Substitutions in an antibody Fv against a DUF6794 protein

The target is a DUF6794 domain-containing protein from Prevotellaceae, possibly a single domain of it.

Target sequence: MARCPKTAAEAFKRLDKRLSEGEKKAIRDAEDMVEFHFSLGLWIRNYWIHTGERENLESLLKDVGEPEFLIGDMASSAILDAYQKHLKE

Starting heavy (HC) and light (LC) variable domains, each numbered sequentially: VH: EVQLVESGAEVVKPGASVKMSCKASGYTFTYYSMHWIKQTPGQGLEWIGAIYPGYDKTSYTQKFKVKATLTSDKSSSTAYMQLSSLTSEDSAVYFCARINNNRLPFFDYWGQGTSVTVSS VL: DIVMTQSPASLTVSLGQRATISCRASKSASIFFFNWLHWYQQRPGQPPKLLIYLASKLASGVPARFNGSGSGTDFTLNIHPVEEEDAATYYCQHSLGLLFTFGSGTKLEIK

Predicted structure:
């Protein structure tokens, strides 16, 4: 089974299921996703980005609006930015 | 073998600036962030800020945003910190320490420290 | 900003006994699947060395007499049995975000 989600919708569904309401509020209210760089961002890098599932990652990054492949830190930041927008909707 | 070797001790006058270095070896410099930590005489560790050579980013605590300037030279695997407008409050030992950007966020290797003494 | 309060500031412990050091964070370190709190040991004249990560996990080469515990805002480092080489200052560190906050430190002396 692929560890990296292929789409933003799948990624957000997994995060919505795993995160508490308090954690979602912290993400929603943060001014900069850098706050989560060494917490949720690190989890995303280890469990989704650095898995060797390059096609899934490229598809996900394209879906969150970052069509070019980014380094791990920028990729997790892009996913977090998109997730914050999802939570504010 | 991972090593972080800091520049030598500095004795400086109030109002001056100092620039210290941290030369890294034994690992890929751009895969790690380099952090600077102040230790005042007697005790106390205080995080100053970090530089991320892999994407040319810095971050600082609010206290040190004006005081400290972090730079790096990828070709020599060296990180630098400049402290400006020195006062006696800046007398301390300054450590560099690294964090793997894709691993747990702790300081696994530290330099030996650079002692800065500000005296009139 | 996160404030880290360590207690005691210093303690003197007889060889072979138990040293207990506590650390309280002004903001929970138990978020996003882990306890984002670490402990460092600093012997005189040396840089700090990682001792315990994620509140309870021993760093490589650290003997089992070191034990970390806690969650939320309250964390504890226990050393038992205390040995002479344990004379050092101990720091907790909160690692949430890009602002890494250290505790005030606890100096352990062996008598």
């Amino acid at each position: 089974m692929a560890r990296c989600p292929k789409t933003a919708a799948e990624a957000f569904k997994r995060l919505d299921k795993r995160l508490s309401e308090g954690e979602k509020k912290a993400i929603r209210d943060a001014e900069d996703m850098v706050e989560f760089h060494f917490s949720l961002g690190l989890w995303i890098r280890n469990y989704w980005i650095h898995t060797g599932e390059r096609e899934n990652l490229e598809s996900l990054l394209k879906d969150v609006g970052e069509p070019e492949f980014l380094i791990g830190d920028m990729a997790s930041s892009a996913i977090l930015d998109a997730y914050q927008k999802h939570l504010k909707e | 073998e991972v090593q972080l070797v800091e520049s030598g001790a500095e004795v400086v006058k109030p109002g001056a600036s100092v620039k210290m270095s941290c030369k890294a070896s034994g690992y890929t410099f751009t895969y790690y962030s380099m952090h600077w930590i102040k230790q005042t005489p007697g005790q106390g560790l205080e995080w100053i800020g970090a530089i991320y050579p892999g994407y040319d980013k810095t971050s600082y605590t609010q206290k040190f945003k004006v005081k400290a300037t972090l730079t790096s030279d990828k070709s020599s695997s060296t990180a630098y910190m400049q402290l400006s407008s020195l006062t006696s409050e800046d007398s301390a030992v300054y450590f560099c320490a690294r964090i793997n950007n894709n691993r747990l966020p702790f300081f696994d290797y530290w330099g030996q420290g650079t002692s800065v003494t500000v005296s009139s | 900003d996160i404030v880290m309060t360590q207690s005691p500031a210093s303690l003197t412990v007889s060889l072979g006994q138990r040293a207990t050091i506590s650390c309280r964070a002004s903001k929970s370190a138990s978020i996003f699947f882990f306890n984002w709190l670490h402990w460092y040991q600093q012997r005189p004249g040396q840089p700090p060395k990682l001792l315990i990560y994620l509140a309870s996990k021993l760093a490589s080469g650290v003997p089992a007499r070191f034990n970390g515990s806690g969650s939320g805002t309250d964390f504890t480092l226990n050393i038992h049995p205390v040995e002479e080489e344990d004379a050092a200052t101990y720091y907790c560190q909160h690692s949430l975000g890009l602002l890494f906050t250290f505790g005030s430190g606890t100096k352990l002396e062996i008598k």

All structures and outcomes here come from calculation, and no affinity has been measured.

Q: The first step is LC F32Y. What does an added hydroxyl do?

A: Predicted binding is weaker. LC Phe32, in CDR-L1, nestles among target Leu19, Glu23, Ile27, Phe36, Ser39 and Leu40, and its backbone hydrogen-bonds to Glu23. The variant cannot be placed reliably on the target. A hydroxyl may be hard to accommodate in this largely nonpolar pocket, at least with the starting design's other residues.

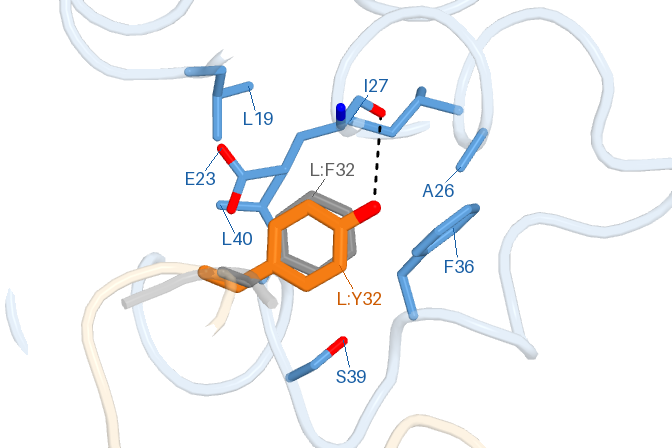
LC F32Y near target Glu23, Ile27 and Phe36, with the old side chain gray, the new one orange and target residues blue. Throughout, dashed lines are the polar contacts of just the one model drawn; the text counts only contacts that most of the models share.

Q: How do HC G54K, LC F33N and LC F34L fare together?

A: The calculation disfavors them and finds no dependable binding geometry. HC Gly54, in CDR-H2, has no stable contact, but LC Phe33 rests against target Arg18, Leu19 and Trp43, and LC Phe34 also meets Trp43. Losing both rings is a plausible cause, though the three effects cannot be separated.

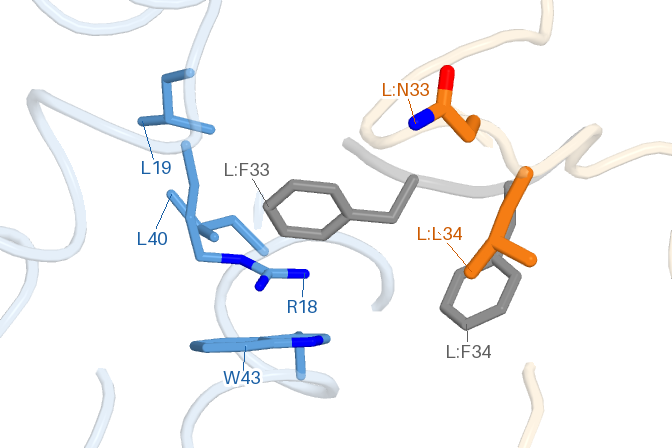
LC F33N and F34L, overlaid on the earlier pose, near target Leu19 and Trp43.

Q: What about HC G54Y with LC F33I?

A: The pair scores below the starting design, with an uncertain pose. Isoleucine remains hydrophobic but lacks the flat face that LC Phe33 offers target Trp43. Replacing the flexible HC glycine could also contribute.

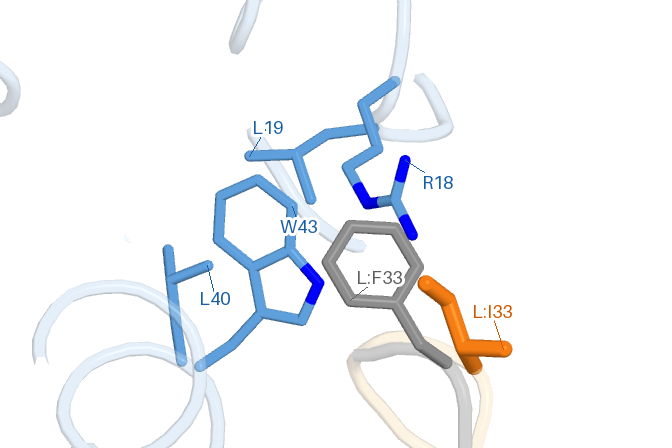
LC F33I near target Arg18, Leu19 and Trp43.

Q: Does LC L96H, in CDR-L3, matter?

A: Predicted binding is about the same, and the substitution is not kept. LC Leu96 only grazes target Ser39 and histidine makes no lasting contact, so little appears to be lost.

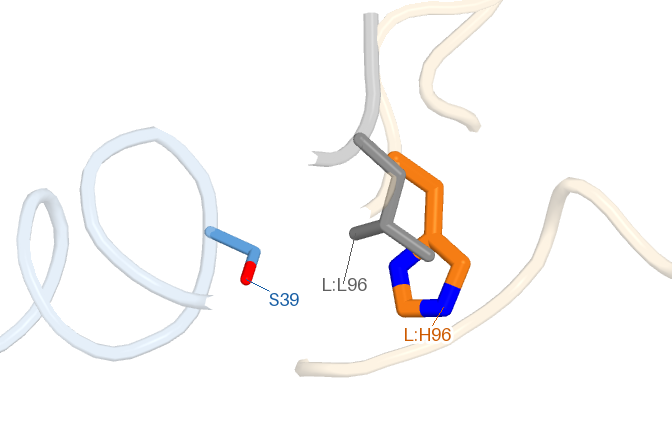
LC L96H beside target Ser39.

Q: The next step combines LC K27Y, F32W and F33V. What follows?

A: It is predicted to diminish binding, and no convincing complex emerges. LC Lys27 has no regular target partner. Tryptophan may crowd the pocket holding LC Phe32, while valine would cover less of target Leu19 and Trp43 than LC Phe33 does.

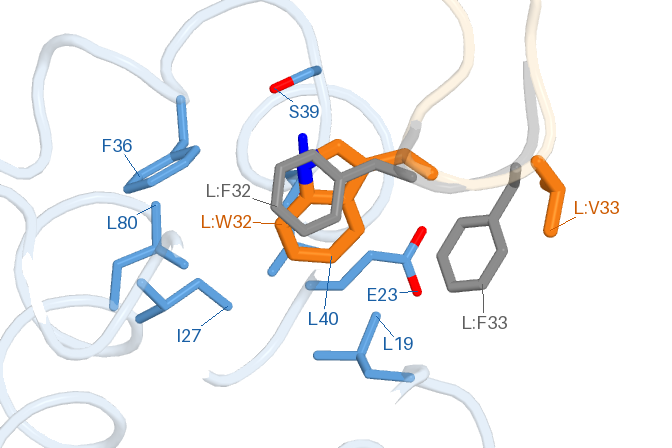
LC F32W and F33V, superposed on the earlier pose, near target Leu19, Phe36 and Leu40.

Q: How does the set HC N102T, LC F32H and LC L96I compare?

A: It scores below the best design so far and has no reliable placement. HC Asn102, in CDR-H3, hydrogen-bonds to target Arg45 and His50, and through its backbone to Asn46. Threonine may not reach as far, and histidine is smaller and more polar than LC Phe32. Either could outweigh the change at the peripheral LC Leu96.

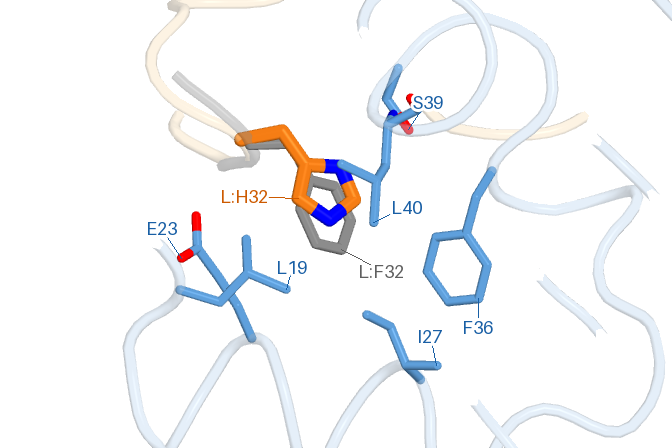
LC F32H, overlaid on the earlier pose, near target Ile27, Phe36 and Leu40.

Q: What happens with HC G54D and LC F33L?

A: Predicted binding is weaker, and the pose is unresolved. Leucine may be a poor stand-in for the ring against target Trp43, although the new HC charge could share responsibility.

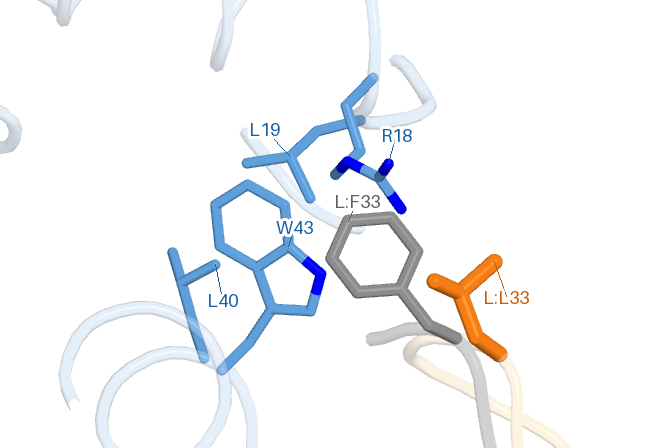
LC F33L near target Leu19, Leu40 and Trp43.

Q: What is the effect of HC S33D with HC N100K?

A: The calculation is essentially indifferent, so neither is retained. HC Ser33, in CDR-H1, and HC Asn100, in CDR-H3, only brush target Phe38. Aspartate does likewise, lysine has no steady contact, and HC Asn102 loses its hydrogen bond to target Arg45. Neither new charge finds a target partner.

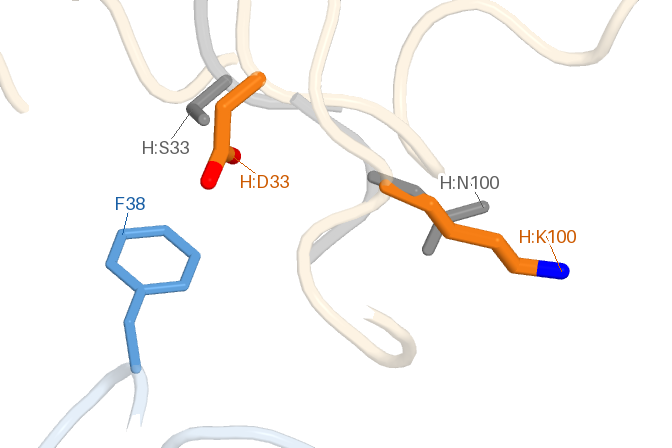
HC S33D and N100K beside target Phe38.

Q: What does LC F33I do on its own?

A: It is disfavored by the calculation, with no trustworthy pose. This substitution therefore lowers predicted binding without HC G54Y. Hydrophobicity alone seems insufficient against target Arg18, Leu19 and Trp43.

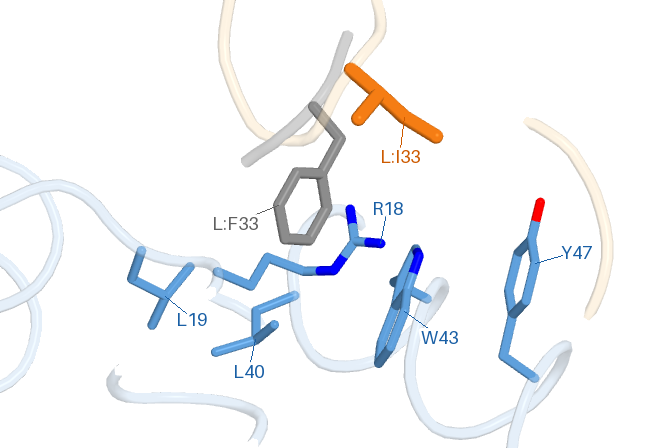
LC F33I near target Leu19, Trp43 and Tyr47.

Q: How do HC Y52L, LC F32H and LC W36L perform?

A: Together they are predicted to diminish binding, leaving the placement uncertain. HC Tyr52 leans on target Phe38, and the framework residue LC Trp36 covers target Phe38, Ser39 and Leu42. Shrinking both while making LC position 32 more polar probably sacrifices too much packing.

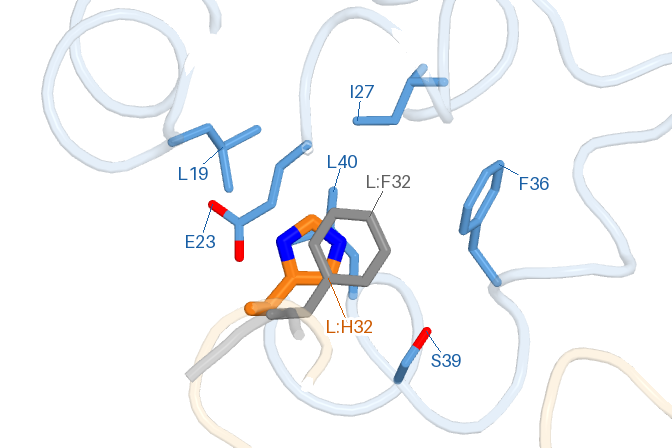
LC F32H, superposed on the earlier pose, near target Leu19, Ile27 and Phe36.

Q: What comes of HC Y52D, HC G54P and LC L98W?

A: The variant scores about level with the best design so far and is set aside. LC Trp98 extends leucine's contact with target Val34 to His37 and Phe38. However, HC Asp52 gives up Phe38 and sits near the like-charged target Asp73, while HC Pro54 stays out of contact. HC Tyr55, HC Asn102 and LC Trp36 also lose interactions, so gains and losses may cancel.

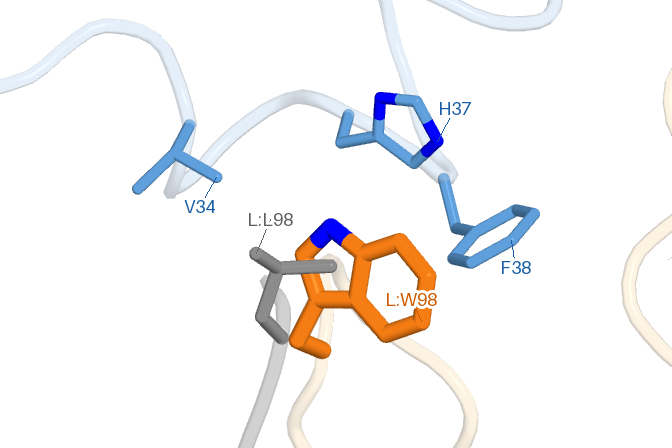
LC L98W near target Val34, His37 and Phe38.

Q: Does LC S95L, in CDR-L3, change anything?

A: Predicted binding hardly moves, and serine stays. Both side chains only skim target Phe38, so the extra nonpolar bulk seems to go unused.

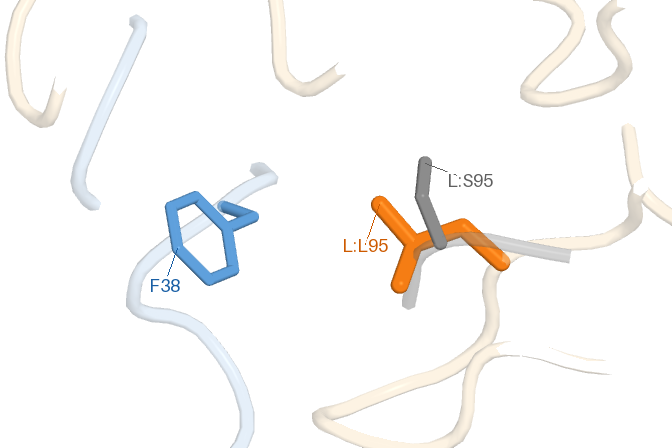
LC S95L beside target Phe38.

Q: What is the result of LC F33K?

A: It scores below the starting design, with no well-defined complex. Lysine removes the ring from target Leu19 and Trp43 and may bring a positive charge near target Arg18.

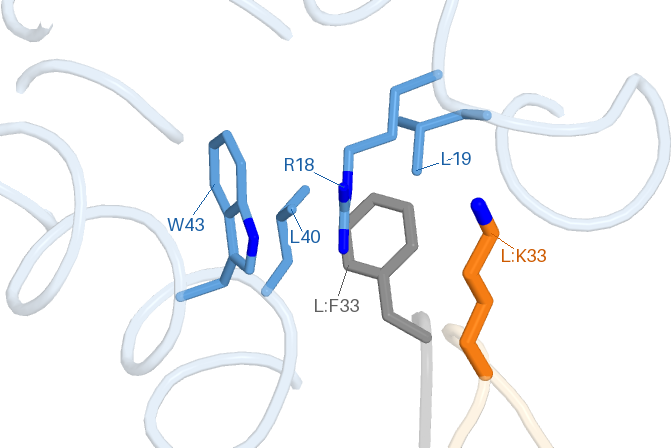
LC F33K near target Arg18, Leu19 and Trp43.

Q: How does HC N102D fare with LC S95Q?

A: Predicted binding is stronger, and both are carried forward. HC Asp102 forms a salt bridge and a backbone hydrogen bond with target Arg45 and keeps the hydrogen bond to His50, though not the one to Asn46. LC Gln95 reaches the backbone of target Phe38 with a hydrogen bond that serine and leucine lack. HC Arg103 now lies against target His50, while HC Pro105 leaves Phe38. Charge pairing and glutamine's polar reach are both plausible contributors, but neither is tested alone.

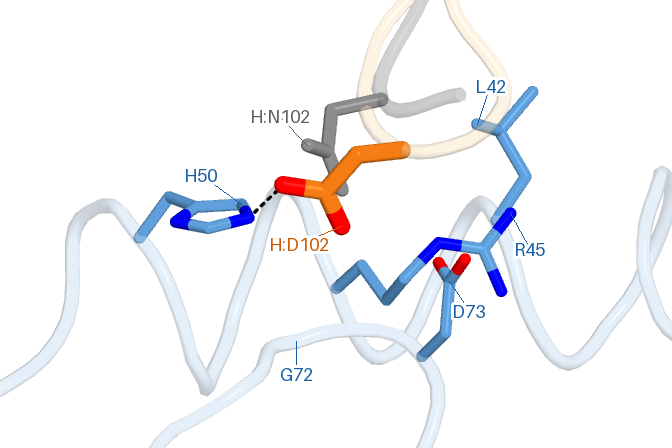
HC N102D near target Arg45, His50 and Asp73.

Q: On this new background, what does LC F33Y do?

A: Predicted binding is much weaker, and the pose becomes unreliable. LC Phe33 here touches target Arg18, Leu19, Leu40 and Trp43. Tyrosine preserves the ring, so the site seems to demand phenylalanine's particular size and nonpolar tip.

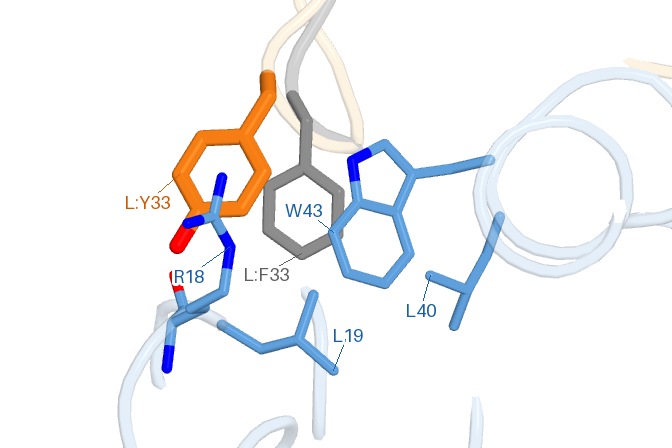
LC F33Y, overlaid on the earlier pose, near target Leu19, Leu40 and Trp43.

Q: And LC F32L?

A: The calculation strongly disfavors it and cannot settle on a placement. Leucine probably underfills the pocket that LC Phe32 occupies between target Leu19, Ile27, Phe36 and Leu40.

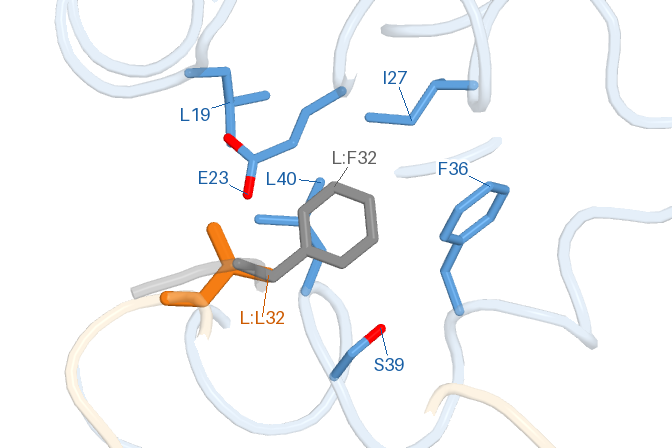
LC F32L near target Ile27, Phe36 and Leu40.

Q: What happens when HC N101Y, LC I31Y and LC F32Y come together?

A: The combination is predicted to boost binding and becomes the best design so far. HC Tyr101 keeps asparagine's backbone hydrogen bonds to target His37 and Arg45 and adds packing against His37 and Phe38. LC Tyr31 meets target Ser39, whereas isoleucine met Glu23. LC Tyr32 retains the pocket contacts and gains a hydrogen bond to the backbone of target Glu23, and HC Arg103 gains one to target His50.

LC F32Y is disfavored alone in the first step, so its effect may depend on context, or its companions may offset a cost. No single substitution can take the credit.

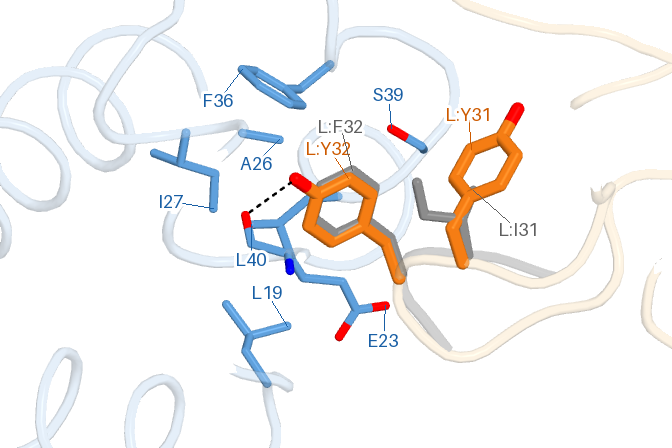
LC I31Y and F32Y near target Glu23, Ile27 and Ser39.

Q: What does LC L96Q do?

A: It scores far above the best design so far and is kept. Neither leucine nor glutamine has a stable target contact here. HC Tyr52 and LC Trp36 even lose their packing against target Phe38, as does HC Tyr101 against target His37. The contacts do not explain the gain.

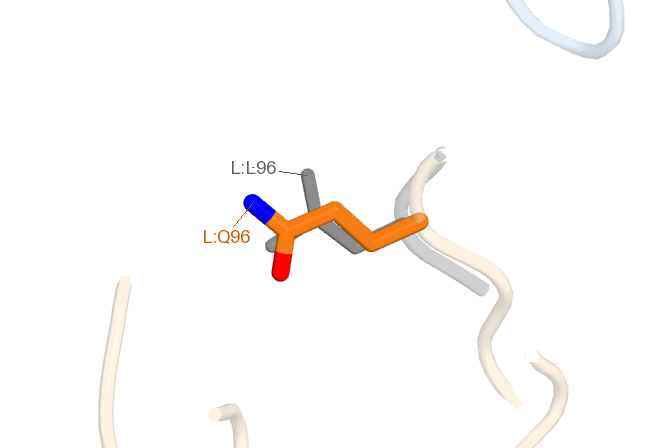
LC L96Q, with no target residue near enough to draw.

The best design overall carries HC N101Y and N102D with LC I31Y, F32Y, S95Q and L96Q. It scores far above the start, and its interface is predicted with confidence.

Its sequence: VH: EVQLVESGAEVVKPGASVKMSCKASGYTFTYYSMHWIKQTPGQGLEWIGAIYPGYDKTSYTQKFKVKATLTSDKSSSTAYMQLSSLTSEDSAVYFCARINYDRLPFFDYWGQGTSVTVSS VL: DIVMTQSPASLTVSLGQRATISCRASKSASYYFFNWLHWYQQRPGQPPKLLIYLASKLASGVPARFNGSGSGTDFTLNIHPVEEEDAATYYCQHQQGLLFTFGSGTKLEIK

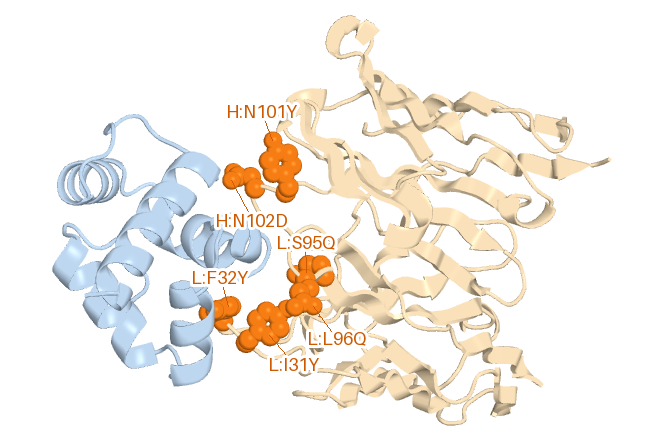
The final complex, with the target pale blue, the binder pale orange and side chains that differ from the start as orange spheres.

Against this target, the predictions favor an aromatic CDR-L1. LC position 33 prefers phenylalanine against target Leu19, Leu40 and Trp43, with LC Phe34 alongside. LC position 32 suits phenylalanine or, in the final combination, a tyrosine that hydrogen-bonds to the backbone of target Glu23.

The favored design surrounds target Phe38 with HC Ile99, HC Tyr101, LC Leu98 and LC Phe100, while LC Gln95 bonds to its backbone and LC Trp36 covers target Ser39 and Leu42. On the polar side, it pairs an acidic HC Asp102 with target Arg45 and His50, and HC Tyr55 hydrogen-bonds to target Asp73. Glutamine is favored at LC position 96 despite making no steady contact.

The predictions argue against aliphatic, charged or hydroxyl-bearing replacements for LC Phe33, against leucine at LC position 32, and against assuming that tyrosine there helps on its own.